# Shaping a minibinder against bacterial dihydrofolate reductase

How does a small protein grip a surface that is part grease, part charge and part bare backbone? This site on bacterial dihydrofolate reductase offers a hydrophobic patch bordered by lysines and arginines, with loops that expose acidic side chains and peptide groups. A binder must cover the patch while accommodating the polar groups around it.

Target sequence: MIAAMAEDRVIGADNDMPWHLPADLKHFKQTTLGKPVIMGRKTYESIGRALPGRPNIVISTRKDYRLQDAQVVNSPQAALDNAQTLMSNDTQEVMIIGGGSIYSAFLDKADKLYLTHIDLQVEGDTQFPDYHSVANWQEVEKSEHQSDERNPHNYTFVTLQRQ

Starting binder, 66 residues: NREELKEELKKLAKKLYEKYKDKYGVKERALEYFLVEIEEFEGSIEDLRKEVEQWKKDMKRQKELQ

In silico complex, binder last:
Amino acid sequence: MIAAMAEDRVIGADNDMPWHLPADLKHFKQTTLGKPVIMGRKTYESIGRALPGRPNIVISTRKDYRLQDAQVVNSPQAALDNAQTLMSNDTQEVMIIGGGSIYSAFLDKADKLYLTHIDLQVEGDTQFPDYHSVANWQEVEKSEHQSDERNPHNYTFVTLQRQ
Amino acid sequence: NREELKEELKKLAKKLYEKYKDKYGVKERALEYFLVEIEEFEGSIEDLRKEVEQWKKDMKRQKELQ
Repeated sequence: MIAAMAEDRVIGADNDMPWHLPADLKHFKQTTLGKPVIMGRKTYESIGRALPGRPNIVISTRKDYRLQDAQVVNSPQAALDNAQTLMSNDTQEVMIIGGGSIYSAFLDKADKLYLTHIDLQVEGDTQFPDYHSVANWQEVEKSEHQSDERNPHNYTFVTLQRQ
Repeated sequence: NREELKEELKKLAKKLYEKYKDKYGVKERALEYFLVEIEEFEGSIEDLRKEVEQWKKDMKRQKELQ
């Protein structure tokens, strides 16, 4: 799973990001490129198109919901089954990119968390799930970054692996 | 040069967003993701111009999905 969050695990308001952080979006692209990505319908619609260079899988229970640039499936398991047909025989990762209900649906199966912790306090209606409550996680990578002219917040990239 | 053309295309994307955001219900998230796609684009400039034209079409199509 990959997510960026503010303090208190806040990930958004009205399926929009309450921050401007281009470095995180660059990290997101670099981490997900070439891998199947799974998202909810609202996340797809907020991004506005399929993410280039990656197979896009969108979960929706709406009847007759179809996309020209992404695969639409009706359940988390159907999304995993579809993604597995697209993986190689090398290191294989399927990337869960949100939103909040999609993160909650996949958390108990997640092997890795690619998290961005943004030093920002905002109010939001959606949180990343309490991942500490469901498993033990080993920190396998950490990268701390200070704000700069283009990125107005401090941020930390953390990779966690389920023990 | 390539970097100057990327900056011009990012300015164009911002103008398109401001012009159409209310008409097509385009989220700022959509603009932010596309600006990174322009910045990190490794193909030809001609291909990047096609990506900008496709993104303009994608904004219009998104209203039909909602």

The binder's second helix lies across the patch, and its third runs beside the target loop containing G48 and R49. All structures and mutational effects here are computed, not measured. Each mutant is made from, and compared with, the best design so far, called the incumbent. Mutations are always in the binder, and the target's residues are marked as such.

## Y33->D

Y33, in helix 2, rests against target L25, F28, I47 and L51. With aspartate here, predicted affinity falls, and the starting design stays. D33 only grazes the patch, and the salt bridge from binder D58 to target R49 disappears. A short, charged side chain is probably a poor substitute for a ring among hydrocarbons.

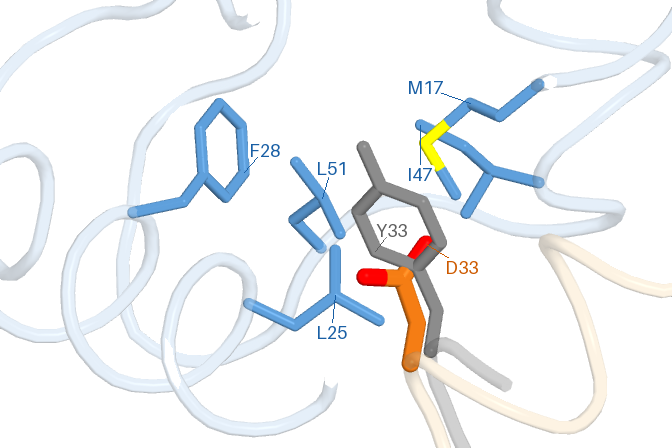
Y33->D beside target L25, F28, I47 and L51, with the old side chain gray, the new one orange and target residues blue. Each close-up shows one of several predicted models, with close polar atoms joined by dashes; a bond that most other predictions lack is treated as absent in the text.

## E28->R

E28, in helix 2, has no lasting contact with the target. Arginine is predicted to boost binding, and this mutant becomes the incumbent. The backbone of R28 hydrogen-bonds to target D16, while binder E32 gains contact with target M17 and binder E40 pairs with target K29. Reversing a negative charge near an aspartate plausibly lets this end of the helix settle closer.

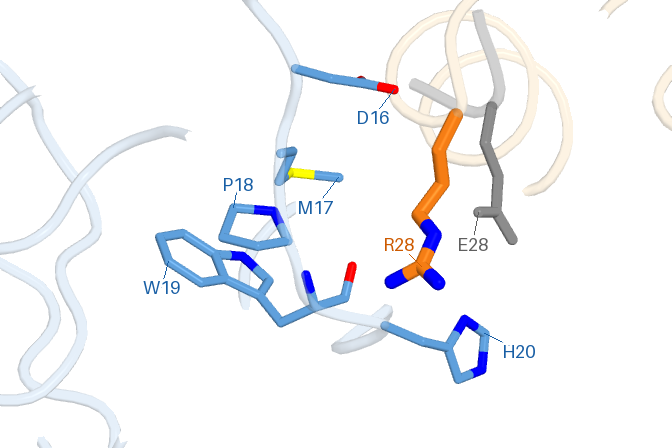
E28->R near target D16, M17, P18, W19 and H20.

## E37->D + Q62->R

E37, in helix 2, forms salt bridges with target K29 and R54 and touches target P52. Q62, in helix 3, hydrogen-bonds to the backbone of target G48. The pair is expected to hurt and is dropped. D37 keeps target K29 but trades R54 for R49 and loses P52, while R62 bonds to the backbone of target E45. Aspartate may be too short, though either mutation could be responsible.

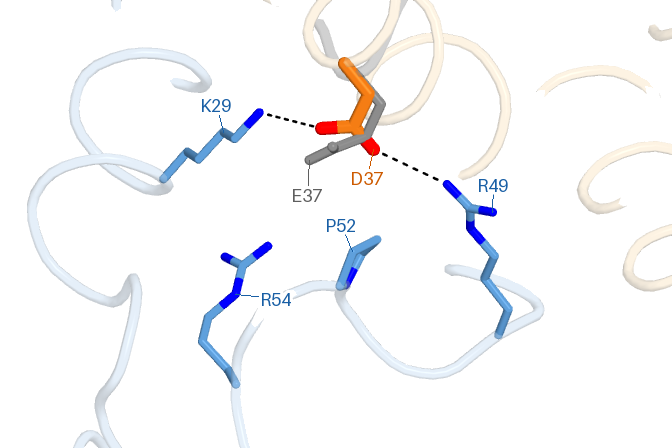
E37->D among target K29, R49, P52 and R54.

## M59->E

M59, in helix 3, lies against target G48. Predicted affinity falls sharply with glutamate, so methionine stays. The mutant has no reliable modelled position on the target. A likely difficulty is that glycine offers no side chain to compensate a carboxylate pressed against it.

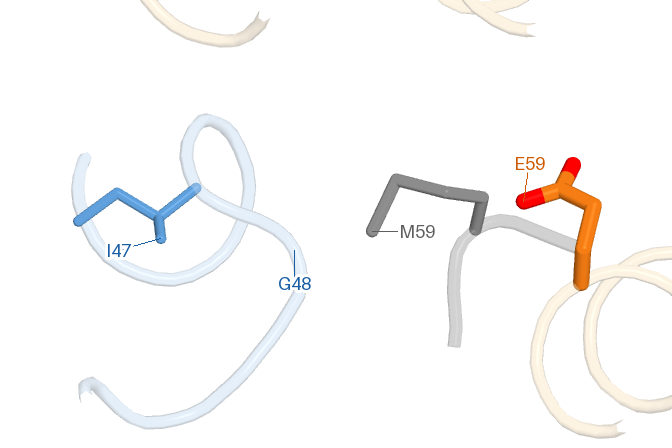
M59->E, overlaid on the earlier design's pose, beside target I47 and G48.

## R28->T + E37->L

R28 bonds through its backbone to target D16, and E37 bridges target K29 and R54. Replacing both is predicted to diminish binding greatly, and neither mutation is kept. No dependable arrangement of the complex emerges. Leucine cannot form salt bridges, but this mutant cannot separate that loss from the removal of arginine.

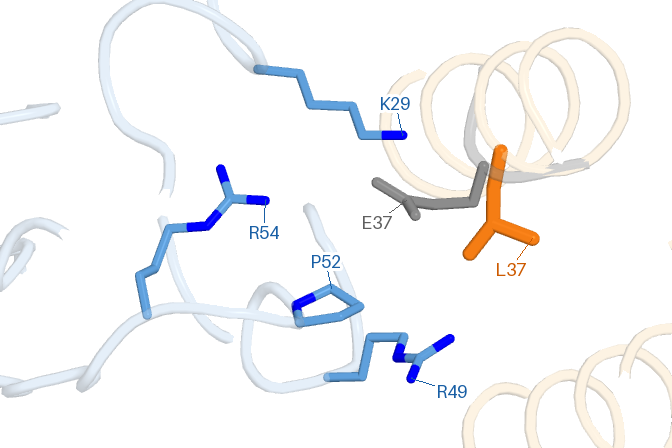
E37->L with target K29, R49, P52 and R54.

## E32->D + L65->E

E32, in helix 2, touches target M17 and hydrogen-bonds to target H20. L65, in helix 3, leans on target E45. Predicted affinity falls, leaving the incumbent in place. D32 retains the hydrogen bond but loses target M17, and E65 disengages. Shorter reach at 32, repulsion between binder E65 and target E45, or both could account for this.

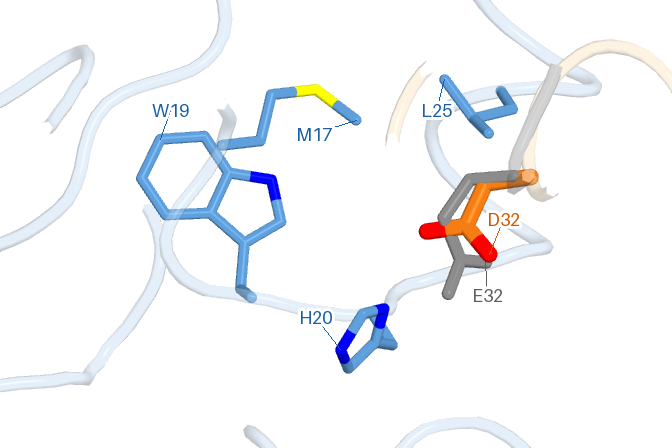
E32->D near target M17, W19, H20 and L25.

## K10->D + A30->V

K10, in helix 1, makes no persistent target contact. A30, in helix 2, touches target I47 and shares a backbone-to-backbone hydrogen bond with target S46. The combination is expected to hurt badly and is discarded. Its placement on the target is uncertain. Branched valine may crowd a spot where the backbones meet, although the charge reversal could also contribute.

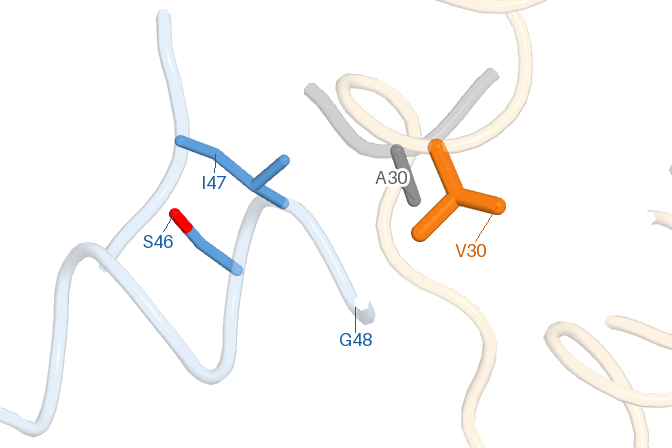
A30->V beside target S46, I47 and G48.

## R28->N + D58->E

R28 has its backbone bond to target D16, and D58, in helix 3, pairs with target R49. The mutant is predicted to bind more weakly and is set aside. Both interactions survive, but the binder loses contacts with target I47 and G48 and the salt bridge from its E40 to target K29. The binder may sit slightly differently, for reasons these contacts leave unclear.

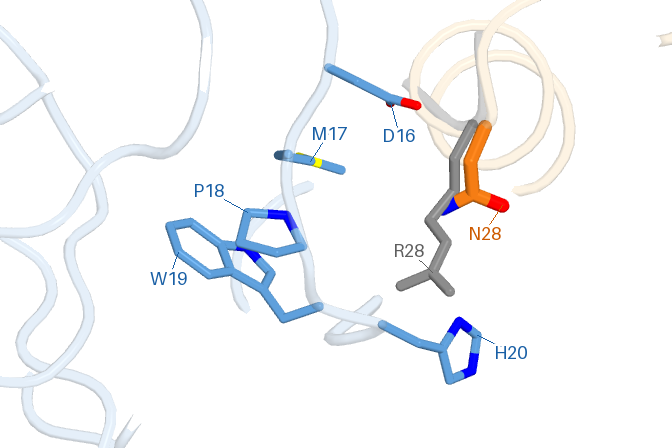
R28->N near target D16, M17, P18, W19 and H20.

## K10->W + Q62->H

K10 has no regular partner on the target, while Q62 touches target G48 and bonds to its backbone. Predicted affinity falls steeply, and the incumbent stands. With no trustworthy model of the complex, the cause is open: tryptophan might disturb the binder's fold, or histidine might fit poorly against the loop.

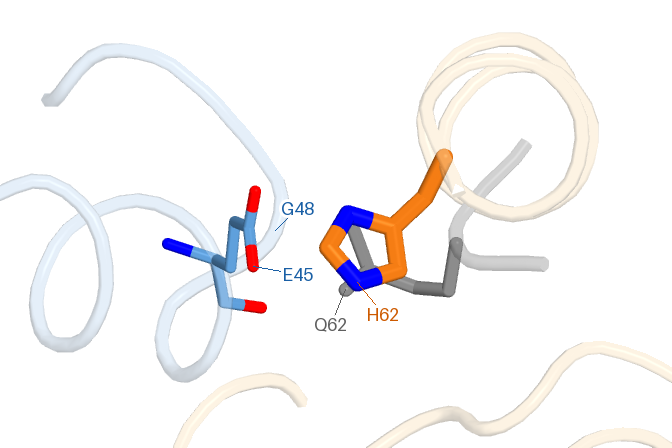
Q62->H beside target E45 and G48.

## K27->R + F34->H

K27, in the loop before helix 2, bonds to the backbone of target D14 and touches target D16 and S46. F34, in helix 2, just brushes target R49. Together the mutations are predicted to diminish binding severely and are rejected. The binder finds no convincing position, and the earlier contacts do not explain so large an effect.

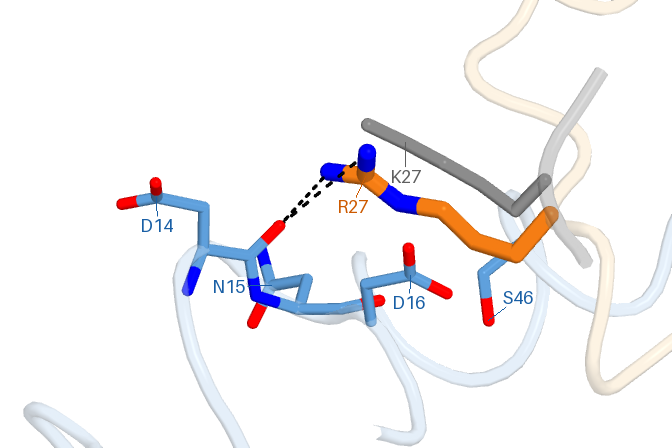
K27->R near target D14, N15, D16 and S46.

## R29->Y + Q66->A

R29, in helix 2, lies against target D16, M17, S46 and I47 and hydrogen-bonds to D16 and S46. Q66, the binder's terminal residue, has no stable contact. The pair is expected to hurt and is not retained. Y29 loses target I47 and the bond to S46, and binder K27 releases target D14. A rigid ring may suit this polar pocket poorly, though the alanine is not tested separately.

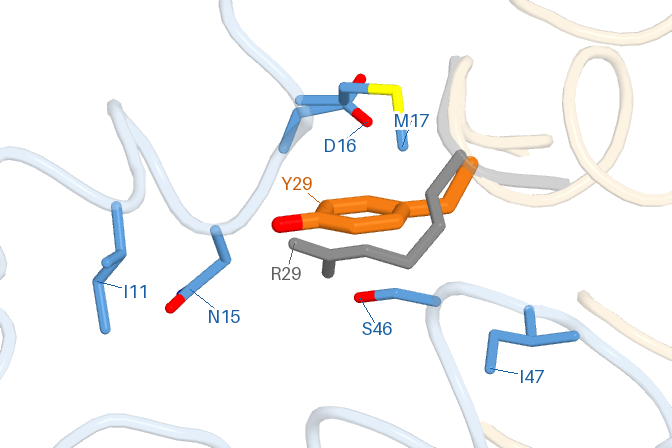
R29->Y among target I11, N15, D16, M17, S46 and I47.

## R29->S + E40->M

R29 spans the space between target D16 and I47. E40, in helix 2, touches target K26 and pairs with target K29. Predicted affinity rises, and both mutations enter the incumbent. S29 hydrogen-bonds to target D16 and the backbone of target M17, which binder R28 now also reaches. M40 lies along target K26, K29 and Q30. Serine may allow a closer approach, and methionine may suit the lysines' hydrocarbon stems, but their contributions cannot be separated.

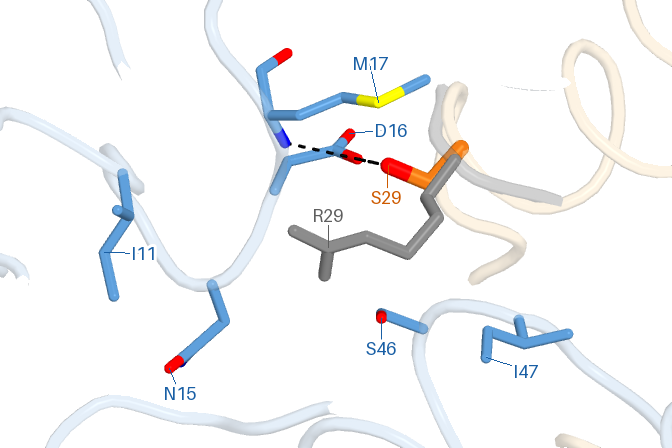
R29->S among target I11, N15, D16, M17, S46 and I47.

## K27->L + D58->N

K27 engages target D14, D16 and S46, and D58 forms a salt bridge with target R49. Neutralizing both is predicted to diminish binding, so the charges stay. L27 retains only target S46, and N58 scarcely reaches the loop at target R49. Each mutation removes a polar interaction, and either could explain the decline.

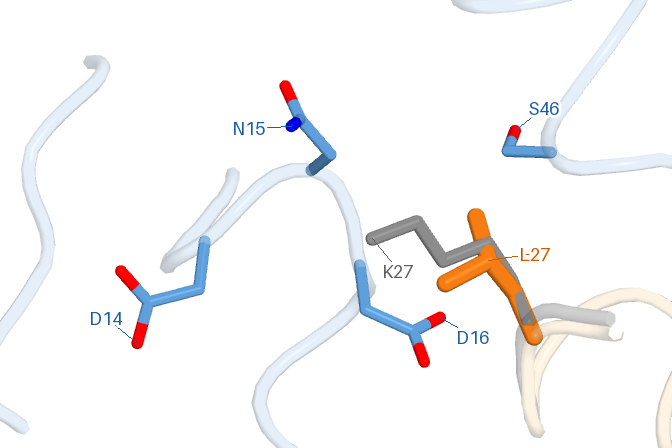
K27->L near target D14, N15, D16 and S46.

## L65->Y

L65 now rests on target L67. With tyrosine, predicted affinity is essentially unchanged, and leucine is kept. Y65 adds contact with target Y44 and a bond to the backbone of target Q68, but binder K27 loses target D14 and D16. Gains at one edge of the interface appear to be offset at another.

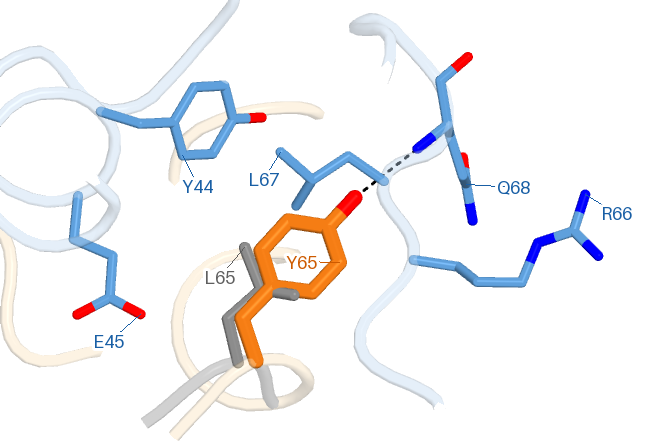
L65->Y near target Y44, E45, R66, L67 and Q68.

## F34->M + Q62->L

F34 skims target R49, while Q62 touches target E45 and G48 and now bonds to the backbone of E45. Predicted binding holds about level, and the incumbent remains. M34 is similarly peripheral, L62 touches only target E45, and the salt bridges from binder E37 to target R54 and binder D58 to target R49 vanish. The contacts do not show what compensates.

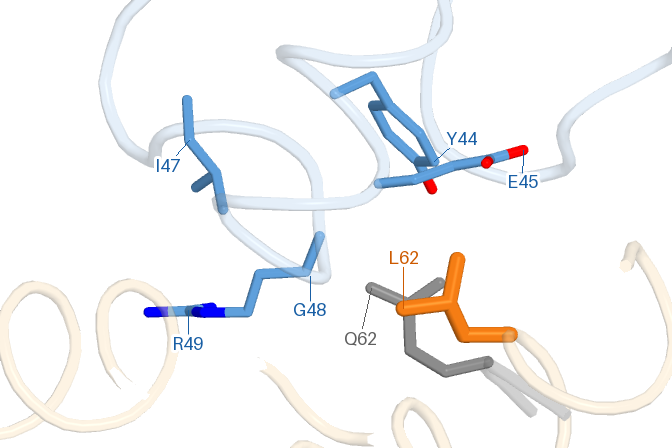
Q62->L beside target Y44, E45, I47, G48 and R49.

## I45->M + Q62->L

I45, in helix 3, has no sustained target contact, and Q62 sits against target E45 and G48. This pairing is expected to help and becomes the incumbent. L62 covers both target residues without a hydrogen bond, and binder M59 regains target G48. M45 stays off the interface, so any effect is presumably indirect. Since leucine brings no predicted gain alongside F34->M, it cannot be given sole credit.

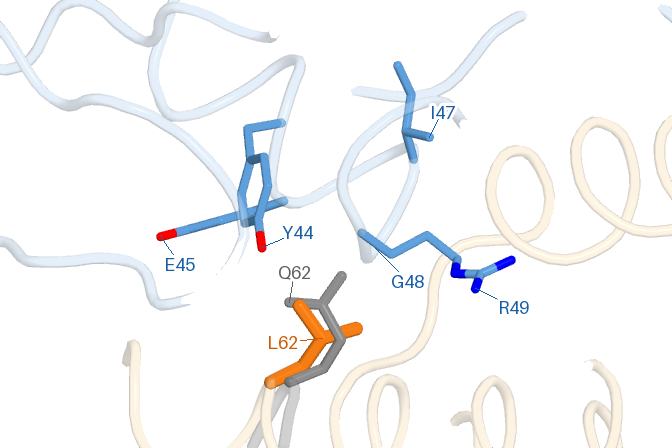
Q62->L with target Y44, E45, I47, G48 and R49.

## A30->G + M40->A

A30 shares its backbone bond with target S46, and M40 lies along target K26 and K29. Trimming both lowers predicted affinity, and neither mutation is adopted. G30 keeps the bond, but A40 loses target K26. Reduced surface coverage is one possible cause, and glycine's tendency to loosen a helix is another.

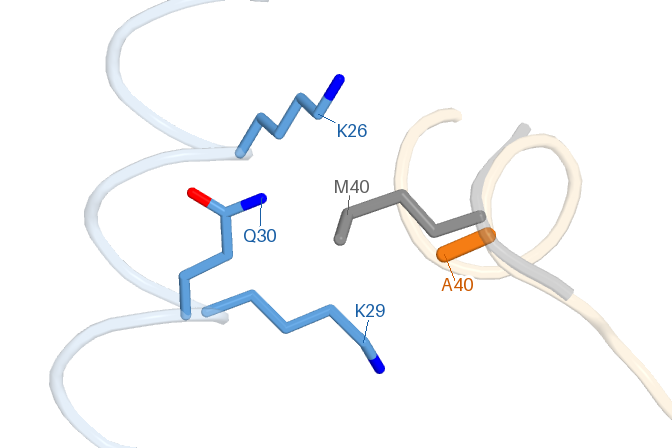
M40->A beside target K26, K29 and Q30.

## R28->L

R28 bonds through its backbone to target D16 and through its side chain to the backbone of target M17 and W19. Leucine is predicted to diminish binding, so arginine stays. L28 preserves only the bond to target D16. Because asparagine also keeps that bond in a mutant predicted to be weaker, arginine's long, positive, hydrogen-donating side chain is probably what matters.

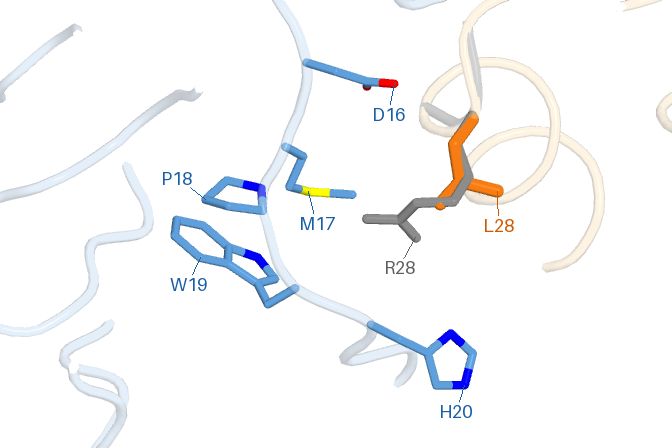
R28->L near target D16, M17, P18, W19 and H20.

## E37->L

E37 touches target P52 and pairs with target K29 and R54. Predicted affinity falls sharply, and glutamate is retained. L37 keeps only target P52, and binder Y33 loses target L51. The salt bridges probably help hold helix 2 over the patch, and their loss could by itself explain the result for R28->T + E37->L.

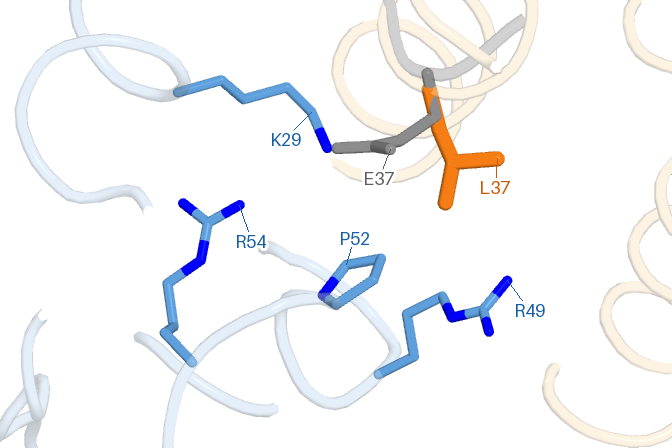
E37->L among target K29, R49, P52 and R54.

## What this target asks of a binder

The best design carries E28->R + R29->S + E40->M + I45->M + Q62->L, and its predicted binding is far stronger than the starting design's, with a confidently modelled interface.

Final sequence: NREELKEELKKLAKKLYEKYKDKYGVKRSALEYFLVEIEMFEGSMEDLRKEVEQWKKDMKRLKELQ

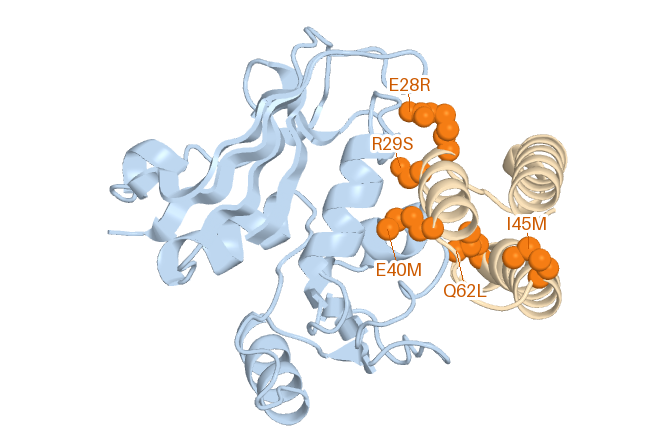
The final complex, with the target pale blue, the binder pale orange and side chains that differ from the start shown as orange spheres.

The predictions favor a large hydrophobic side chain, here tyrosine, at binder position 33 over target L25, F28, I47 and L51. They favor glutamate at 37, reaching target K29 and R54, and arginine at 28, bonding to the target backbone at M17 and W19. Single mutations support each of these, as well as methionine over glutamate at 59, against target G48.

Evidence from paired mutations is less decisive. It favors lysine at 27, serine at 29, alanine at 30 and glutamate at 32 along the target loop from D14 to H20 and beside target S46. It also favors methionine at 40 along the target's lysines, aspartate at 58 facing target R49, and leucine at 62 together with methionine at 45. Position 65 accepts leucine or tyrosine about equally.

The predictions argue against acids at 28, 33 and 59, leucine at 28 or 37 and, more tentatively, branching at 30, where the two backbones meet.